# Editing a minibinder against shikimate kinase

The target is shikimate kinase from Chloroflexota: MMTERNIILTGFMGTGKSTIGQLVADRLGREFVDMDTLIEQREGRSIPQIFAESGEPYFRRLEASLCRELSAPRGLVIATGGGALVPEANLRAMEAGGLVICLDCQPAELWRRIGQSDNRPMLAEQDEGRFARLSNLLKQRGPAYARIPHHLDVTHLTPAQAAEQICVMVQKQEMG

The starting design is a 64-residue minibinder: MSEELLEAAQSPAFLEMFAYARGKLKESEIKELIRIALKRYGIEPTDEAVDEAYDYLYNYFKNN

The binder's second and third helices meet a helical stretch of the target running from I47 to R60. It offers nonpolar surface at I47, P48, F51 and A52, with target D36, E56, R60 and R141 supplying charges nearby. All structures and outcomes here are computed by a model, not measured.

## 1. E16Q

Binder E16 rests on target F51 and forms salt bridges with R60 and R141, but sits near the like-charged E56. What happens when its charge goes?

Result: Predicted affinity is essentially unchanged, and E16 stays. In a shifted pose, glutamine keeps F51 and hydrogen-bonds to target E56 and R60. Lost attraction may be offset by relieved repulsion.

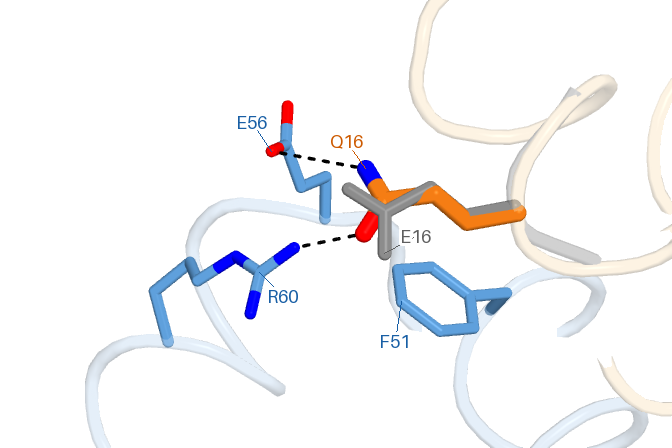
E16Q near target F51, E56 and R60, with the old binder laid onto the new pose, the old side chain gray, the new one orange and target residues blue. These views use one predicted model apiece and draw its polar contacts as dashes; some don't hold up in repeat predictions, and the text doesn't count them.

## 2. A37I

Binder A37, in helix 3, lies against target A52. How does a larger nonpolar side chain fare?

Result: The modelled interface deteriorates, so alanine stays. No reliable pose emerges, perhaps because the helices meet too closely for isoleucine.

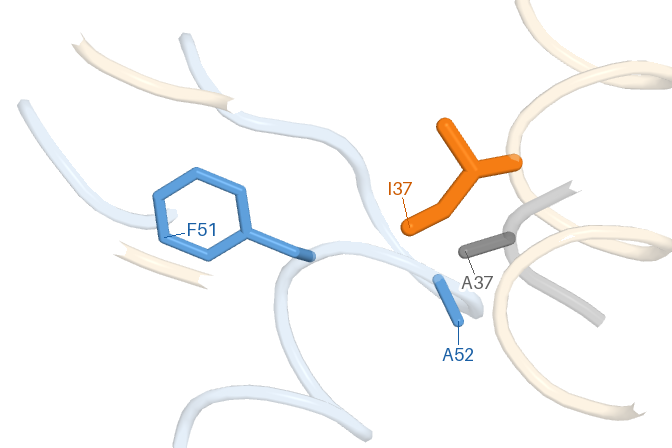
A37I beside target F51 and A52.

## 3. A13G

Binder A13, in helix 2, only grazes target F51 and E56. Does its methyl group matter?

Result: Predicted affinity increases greatly, and the edit joins the best design so far. Glycine grazes the same residues, so the contacts do not explain the gain. Possibly the helix settles more easily without the methyl.

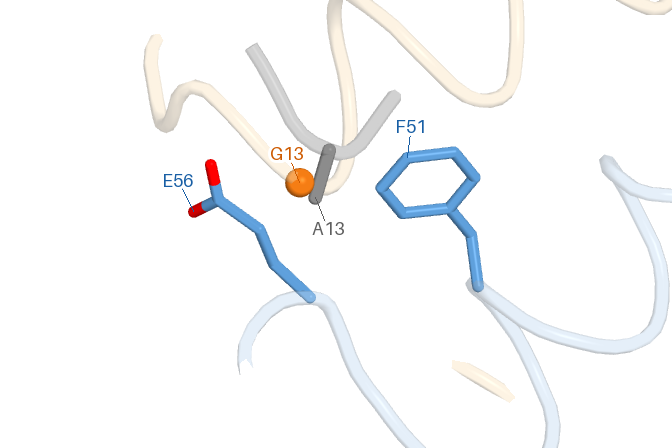
A13G near target F51 and E56.

## 4. F61I

Binder F61, in the terminal loop, initially touches target M13 but now has no consistent partner. What does isoleucine do here?

Result: The edit is expected to reduce affinity and is dropped. Isoleucine finds no partner either, and binder R40 loses its hydrogen bond to the backbone of target S54. The cause is unclear.

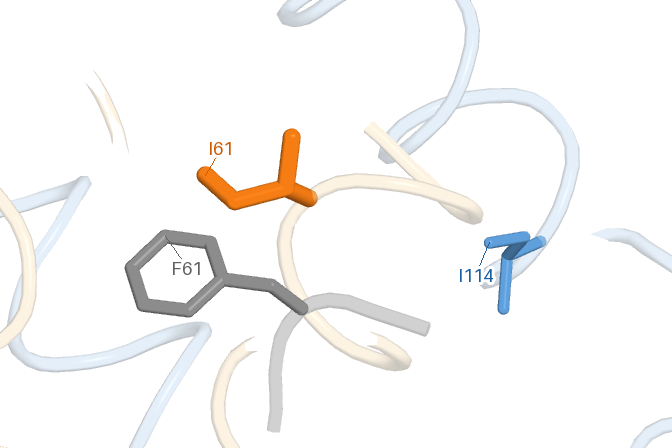
F61I with target I114.

## 5. A21W

Binder A21, in helix 2, sits on target P48. What if it becomes tryptophan?

Result: The modelled interface deteriorates sharply, and A21 remains. The variant cannot be placed with confidence. Aromatic rings often stack well on proline, but this one probably lacks room.

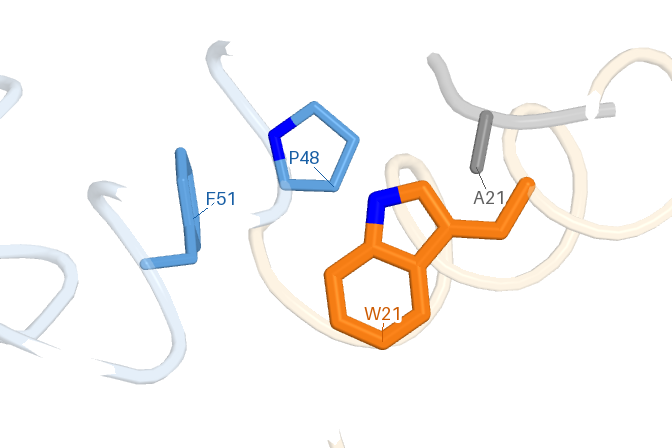
A21W beside target P48 and F51.

## 6. L33Y

Binder L33, in helix 3, covers target P48, Q49 and A52. How does tyrosine compare?

Result: Predicted affinity decreases, so leucine stays. Tyrosine touches the same residues, while binder R40 moves its hydrogen bond from the backbone of target S54 to that of F51. The rigid ring may nudge the helix out of place.

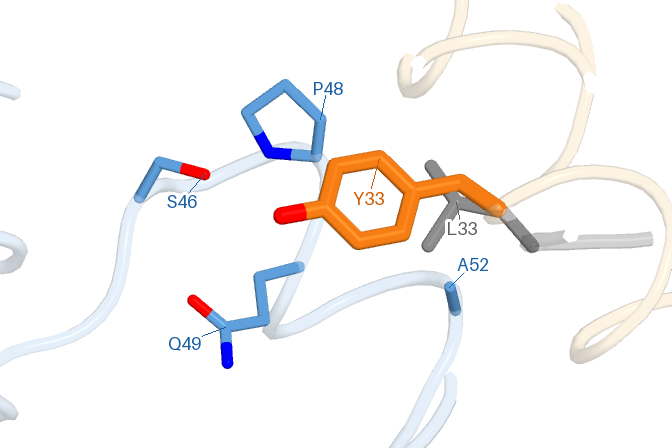
L33Y with target S46, P48, Q49 and A52.

## 7. Y20E

Binder Y20, in helix 2, nestles against target D36, I47, P48 and F51 and hydrogen-bonds to D36. What follows from putting glutamate there?

Result: This edit is expected to reduce affinity greatly and is discarded. No dependable pose is found. Glutamate likely forfeits the ring's packing while bringing negative charge toward target D36.

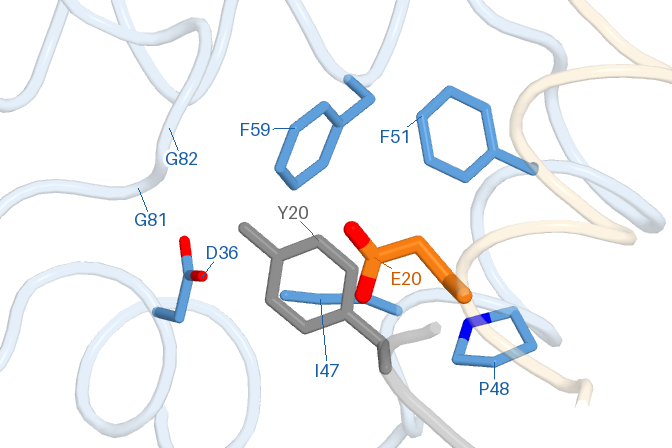
Y20E among target D36, I47, P48 and F51.

## 8. R22L

Binder R22, in the loop after helix 2, makes no lasting target contact. What does leucine change?

Result: The modelled interface deteriorates, and arginine stays. The pose shifts: leucine meets target L123, binder F61 meets target L137, and the backbone of binder G23 hydrogen-bonds to target S117. However, binder R40 loses its bond to target S54, and binder Y60 leaves target L134. The new contacts apparently do not repay the rearrangement.

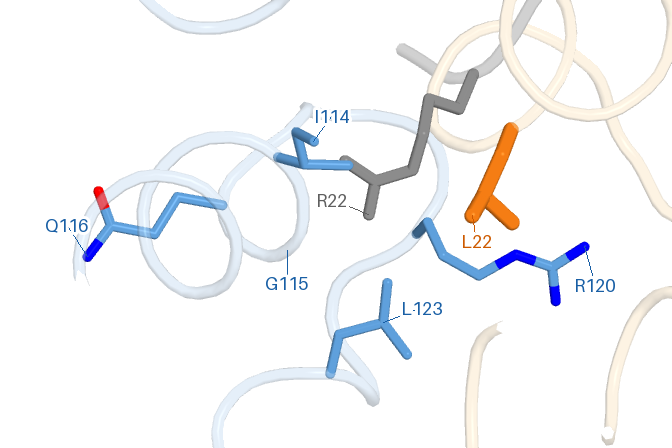
R22L near target I114, R120 and L123.

## 9. N63D

Binder N63, near the chain's end, touches target W111 and R130. Does a negative charge make a difference?

Result: Predicted affinity holds about level, and N63 remains. In a shifted pose, aspartate hydrogen-bonds to the backbone of target R130 but lies against the like-charged D127. Binder R40 and Y60 lose the same contacts as in step 8. Gains and losses may cancel.

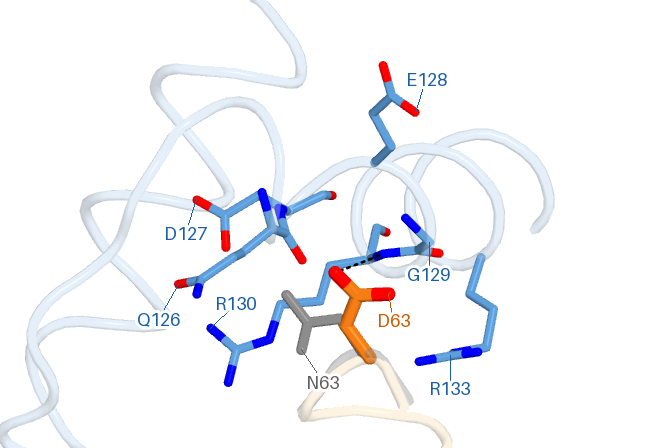
N63D near target D127 and R130, with the old binder laid onto the new pose.

## 10. A37V

Binder A37 still faces target A52. How does valine, smaller than isoleucine, fare?

Result: Predicted affinity decreases steeply, and the edit is dropped. Again there is no trustworthy pose. Even valine may be too bulky, and its branched side chain also suits helices less well than alanine's.

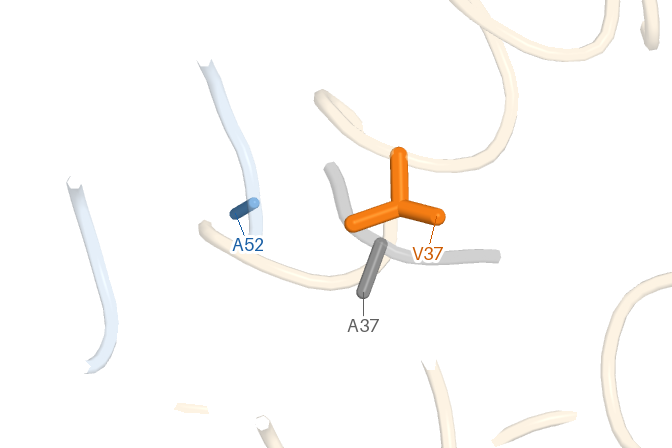
A37V beside target A52.

## 11. F61D

Binder F61 remains without a regular target partner. What about aspartate?

Result: The modelled interface improves, and D61 enters the best design so far. Aspartate makes no stable contact itself, but the pose shifts, bringing binder R22 onto target F131 and near the like-charged R130. Binder R40 again loses its bond to target S54, and binder Y60 leaves target L134, so those losses need not be costly. An exposed position may suit aspartate better than phenylalanine or isoleucine, though the contacts cannot establish that.

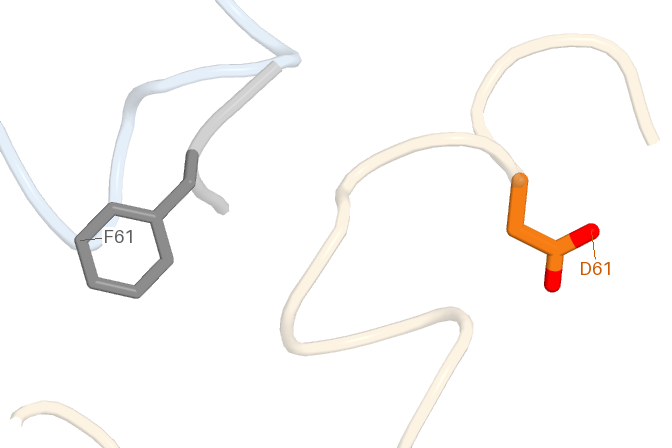
F61D, with the old binder laid onto the new pose and no target residue close enough to draw.

## 12. A37E

What if binder A37, against target A52, becomes a flexible, charged glutamate?

Result: The modelled interface deteriorates severely, leaving A37 in place. No convincing pose results. Crowding is again plausible, perhaps compounded by a charge near target E53.

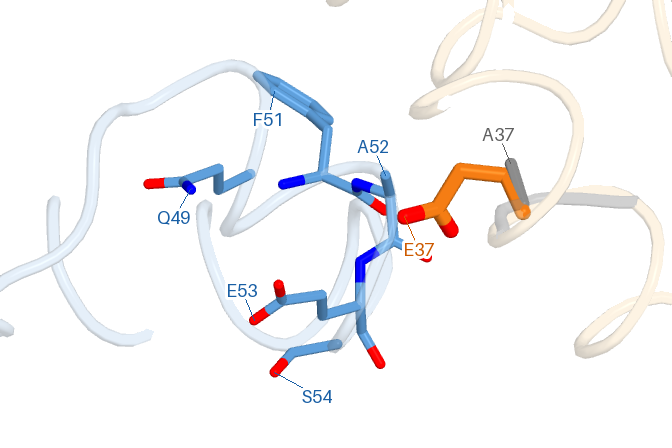
A37E laid onto the earlier design's pose, near target Q49, F51, A52, E53 and S54.

## 13. K24R

Binder K24, a loop residue, has no persistent target contact. Does arginine behave differently?

Result: Predicted affinity scarcely moves, and lysine stays. Arginine forms a salt bridge with target E40, but such pairs may add little where water competes for both charges.

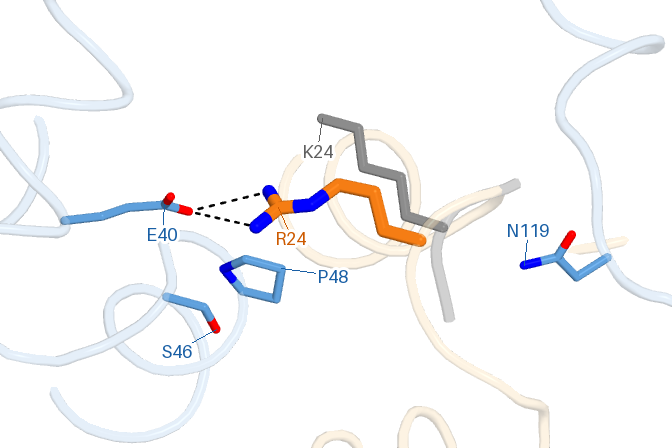
K24R with target E40, S46, P48 and N119.

## 14. I36V

Binder I36, in helix 3, leans on target A52 and E53. What does shortening it do?

Result: The modelled interface is about as good as before, and I36 is retained. Valine reaches both residues, suggesting that the extra carbon contributes little.

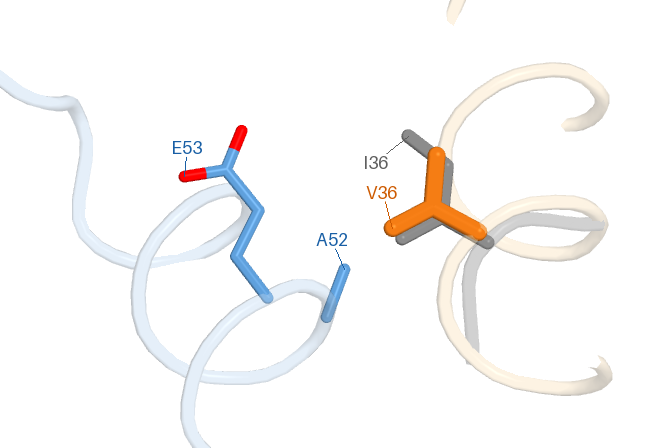
I36V beside target A52 and E53.

## 15. M17F

Binder M17, in helix 2, spans target P48, F51 and A52. How does an aromatic ring compare?

Result: The edit is expected to reduce affinity, so methionine stays. Phenylalanine keeps P48 and F51 but loses A52, although the backbone of binder G13 gains a hydrogen bond to target E56. Flexible methionine probably follows this surface better.

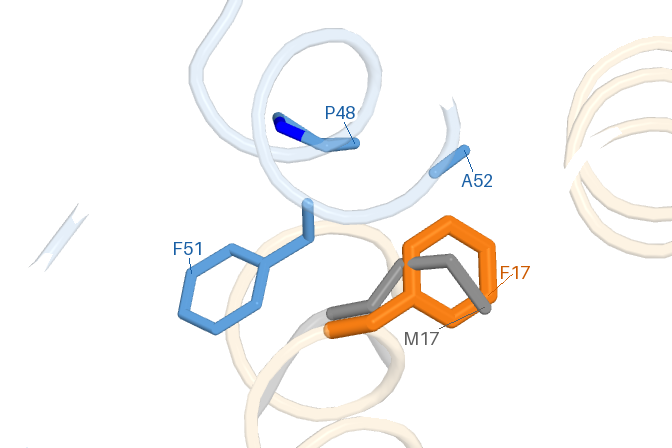
M17F with target P48, F51 and A52.

## 16. P12Q

Binder P12, early in helix 2, just brushes target E56. What does glutamine do here?

Result: Predicted affinity increases, and Q12 joins the best design so far. It hydrogen-bonds to target E56 and rests against L137. Binder L15 gains target L134 and L137, and binder Y60 gains target R130, while binder R22 leaves target F131. Glutamine's reach and hydrogen-bond donor, which proline lacks, likely help seat this end of the helix.

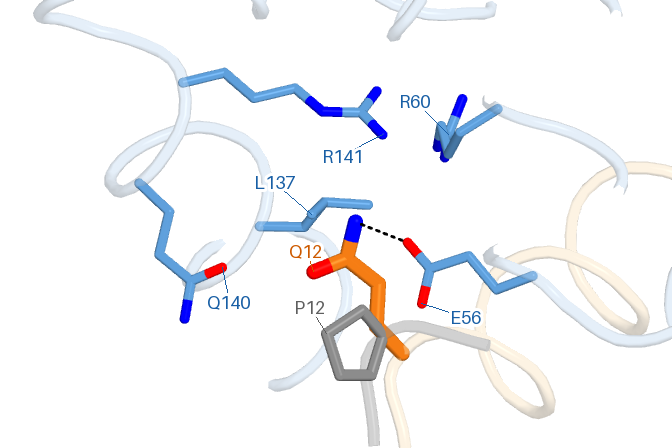
P12Q near target E56, R60, L137, Q140 and R141.

## 17. F18Y

Binder F18, in helix 2, has no sustained target contact. What does adding a hydroxyl do?

Result: The modelled interface deteriorates markedly, and F18 stays. Tyrosine only skims target R130 and R133, and the pose shifts. Binder Q12 loses its bond to target E56 and its contact with L137, and binder L15 leaves target L134. The hydroxyl may disturb the helix's seating or the binder's own packing.

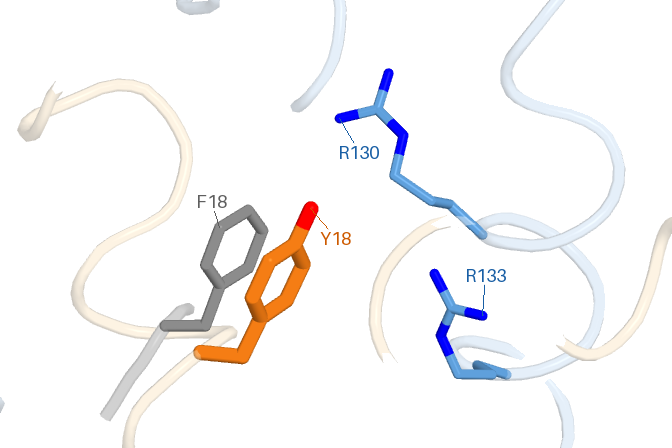
F18Y near target R130 and R133.

## 18. A37L

Leucine is nonpolar and favors helices. How does it fare in place of binder A37, against target A52?

Result: It is expected to reduce affinity greatly and is not kept. As with isoleucine, valine and glutamate, the pose is uncertain. Limited room is the simplest explanation for all four.

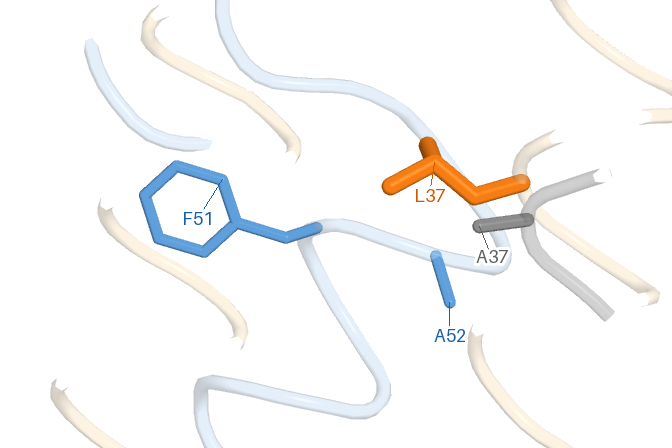
A37L beside target F51 and A52.

## 19. L25M

Binder L25, in the loop before helix 3, makes no regular contact with the target. What does methionine change?

Result: Predicted affinity stays much the same, and leucine remains. Methionine reaches target P48, and its backbone hydrogen-bonds to target N119, but these contacts appear to bring no net benefit.

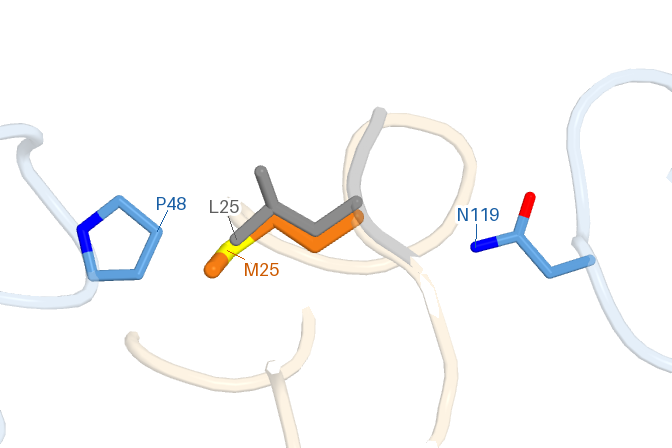
L25M with target P48 and N119.

## The final design

The best design overall comes from step 16 and carries P12Q/A13G/F61D: MSEELLEAAQSQGFLEMFAYARGKLKESEIKELIRIALKRYGIEPTDEAVDEAYDYLYNYDKNN

Its predicted affinity is far higher than the starting design's, and its interface is modelled with confidence.

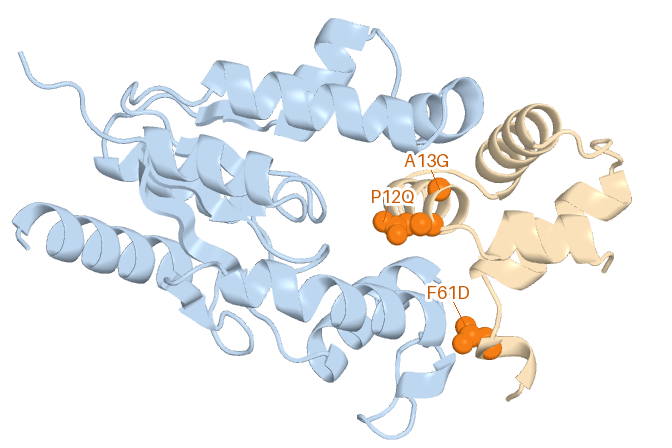
The final complex, with the target pale blue, the binder pale orange and the side chains that differ from the start as orange spheres.

## What this target wants

The predictions favor a close fit around target I47, P48, F51 and A52. Binder position 20 wants tyrosine, whose ring packs there while its hydroxyl can reach target D36. Flexible methionine suits binder position 17, leucine suits 33, and either isoleucine or valine serves at 36. Small residues are favored where space seems tight: glycine at 13 and alanine at 21 and 37.

Toward target E56, R60 and R141, the predictions favor polar partners: glutamine at binder position 12 and glutamate or glutamine at 16. Binder L15 adds nonpolar contact with target L134 and L137. Away from the central patch, they prefer aspartate at binder position 61 and arginine at 22, which in the final model pairs with target D118.

They argue against enlarging binder position 37, placing aromatic rings at 17, 21 or 33, putting an acid at 20, or adding a hydroxyl to F18. Extra loop contacts alone do not reliably increase predicted affinity.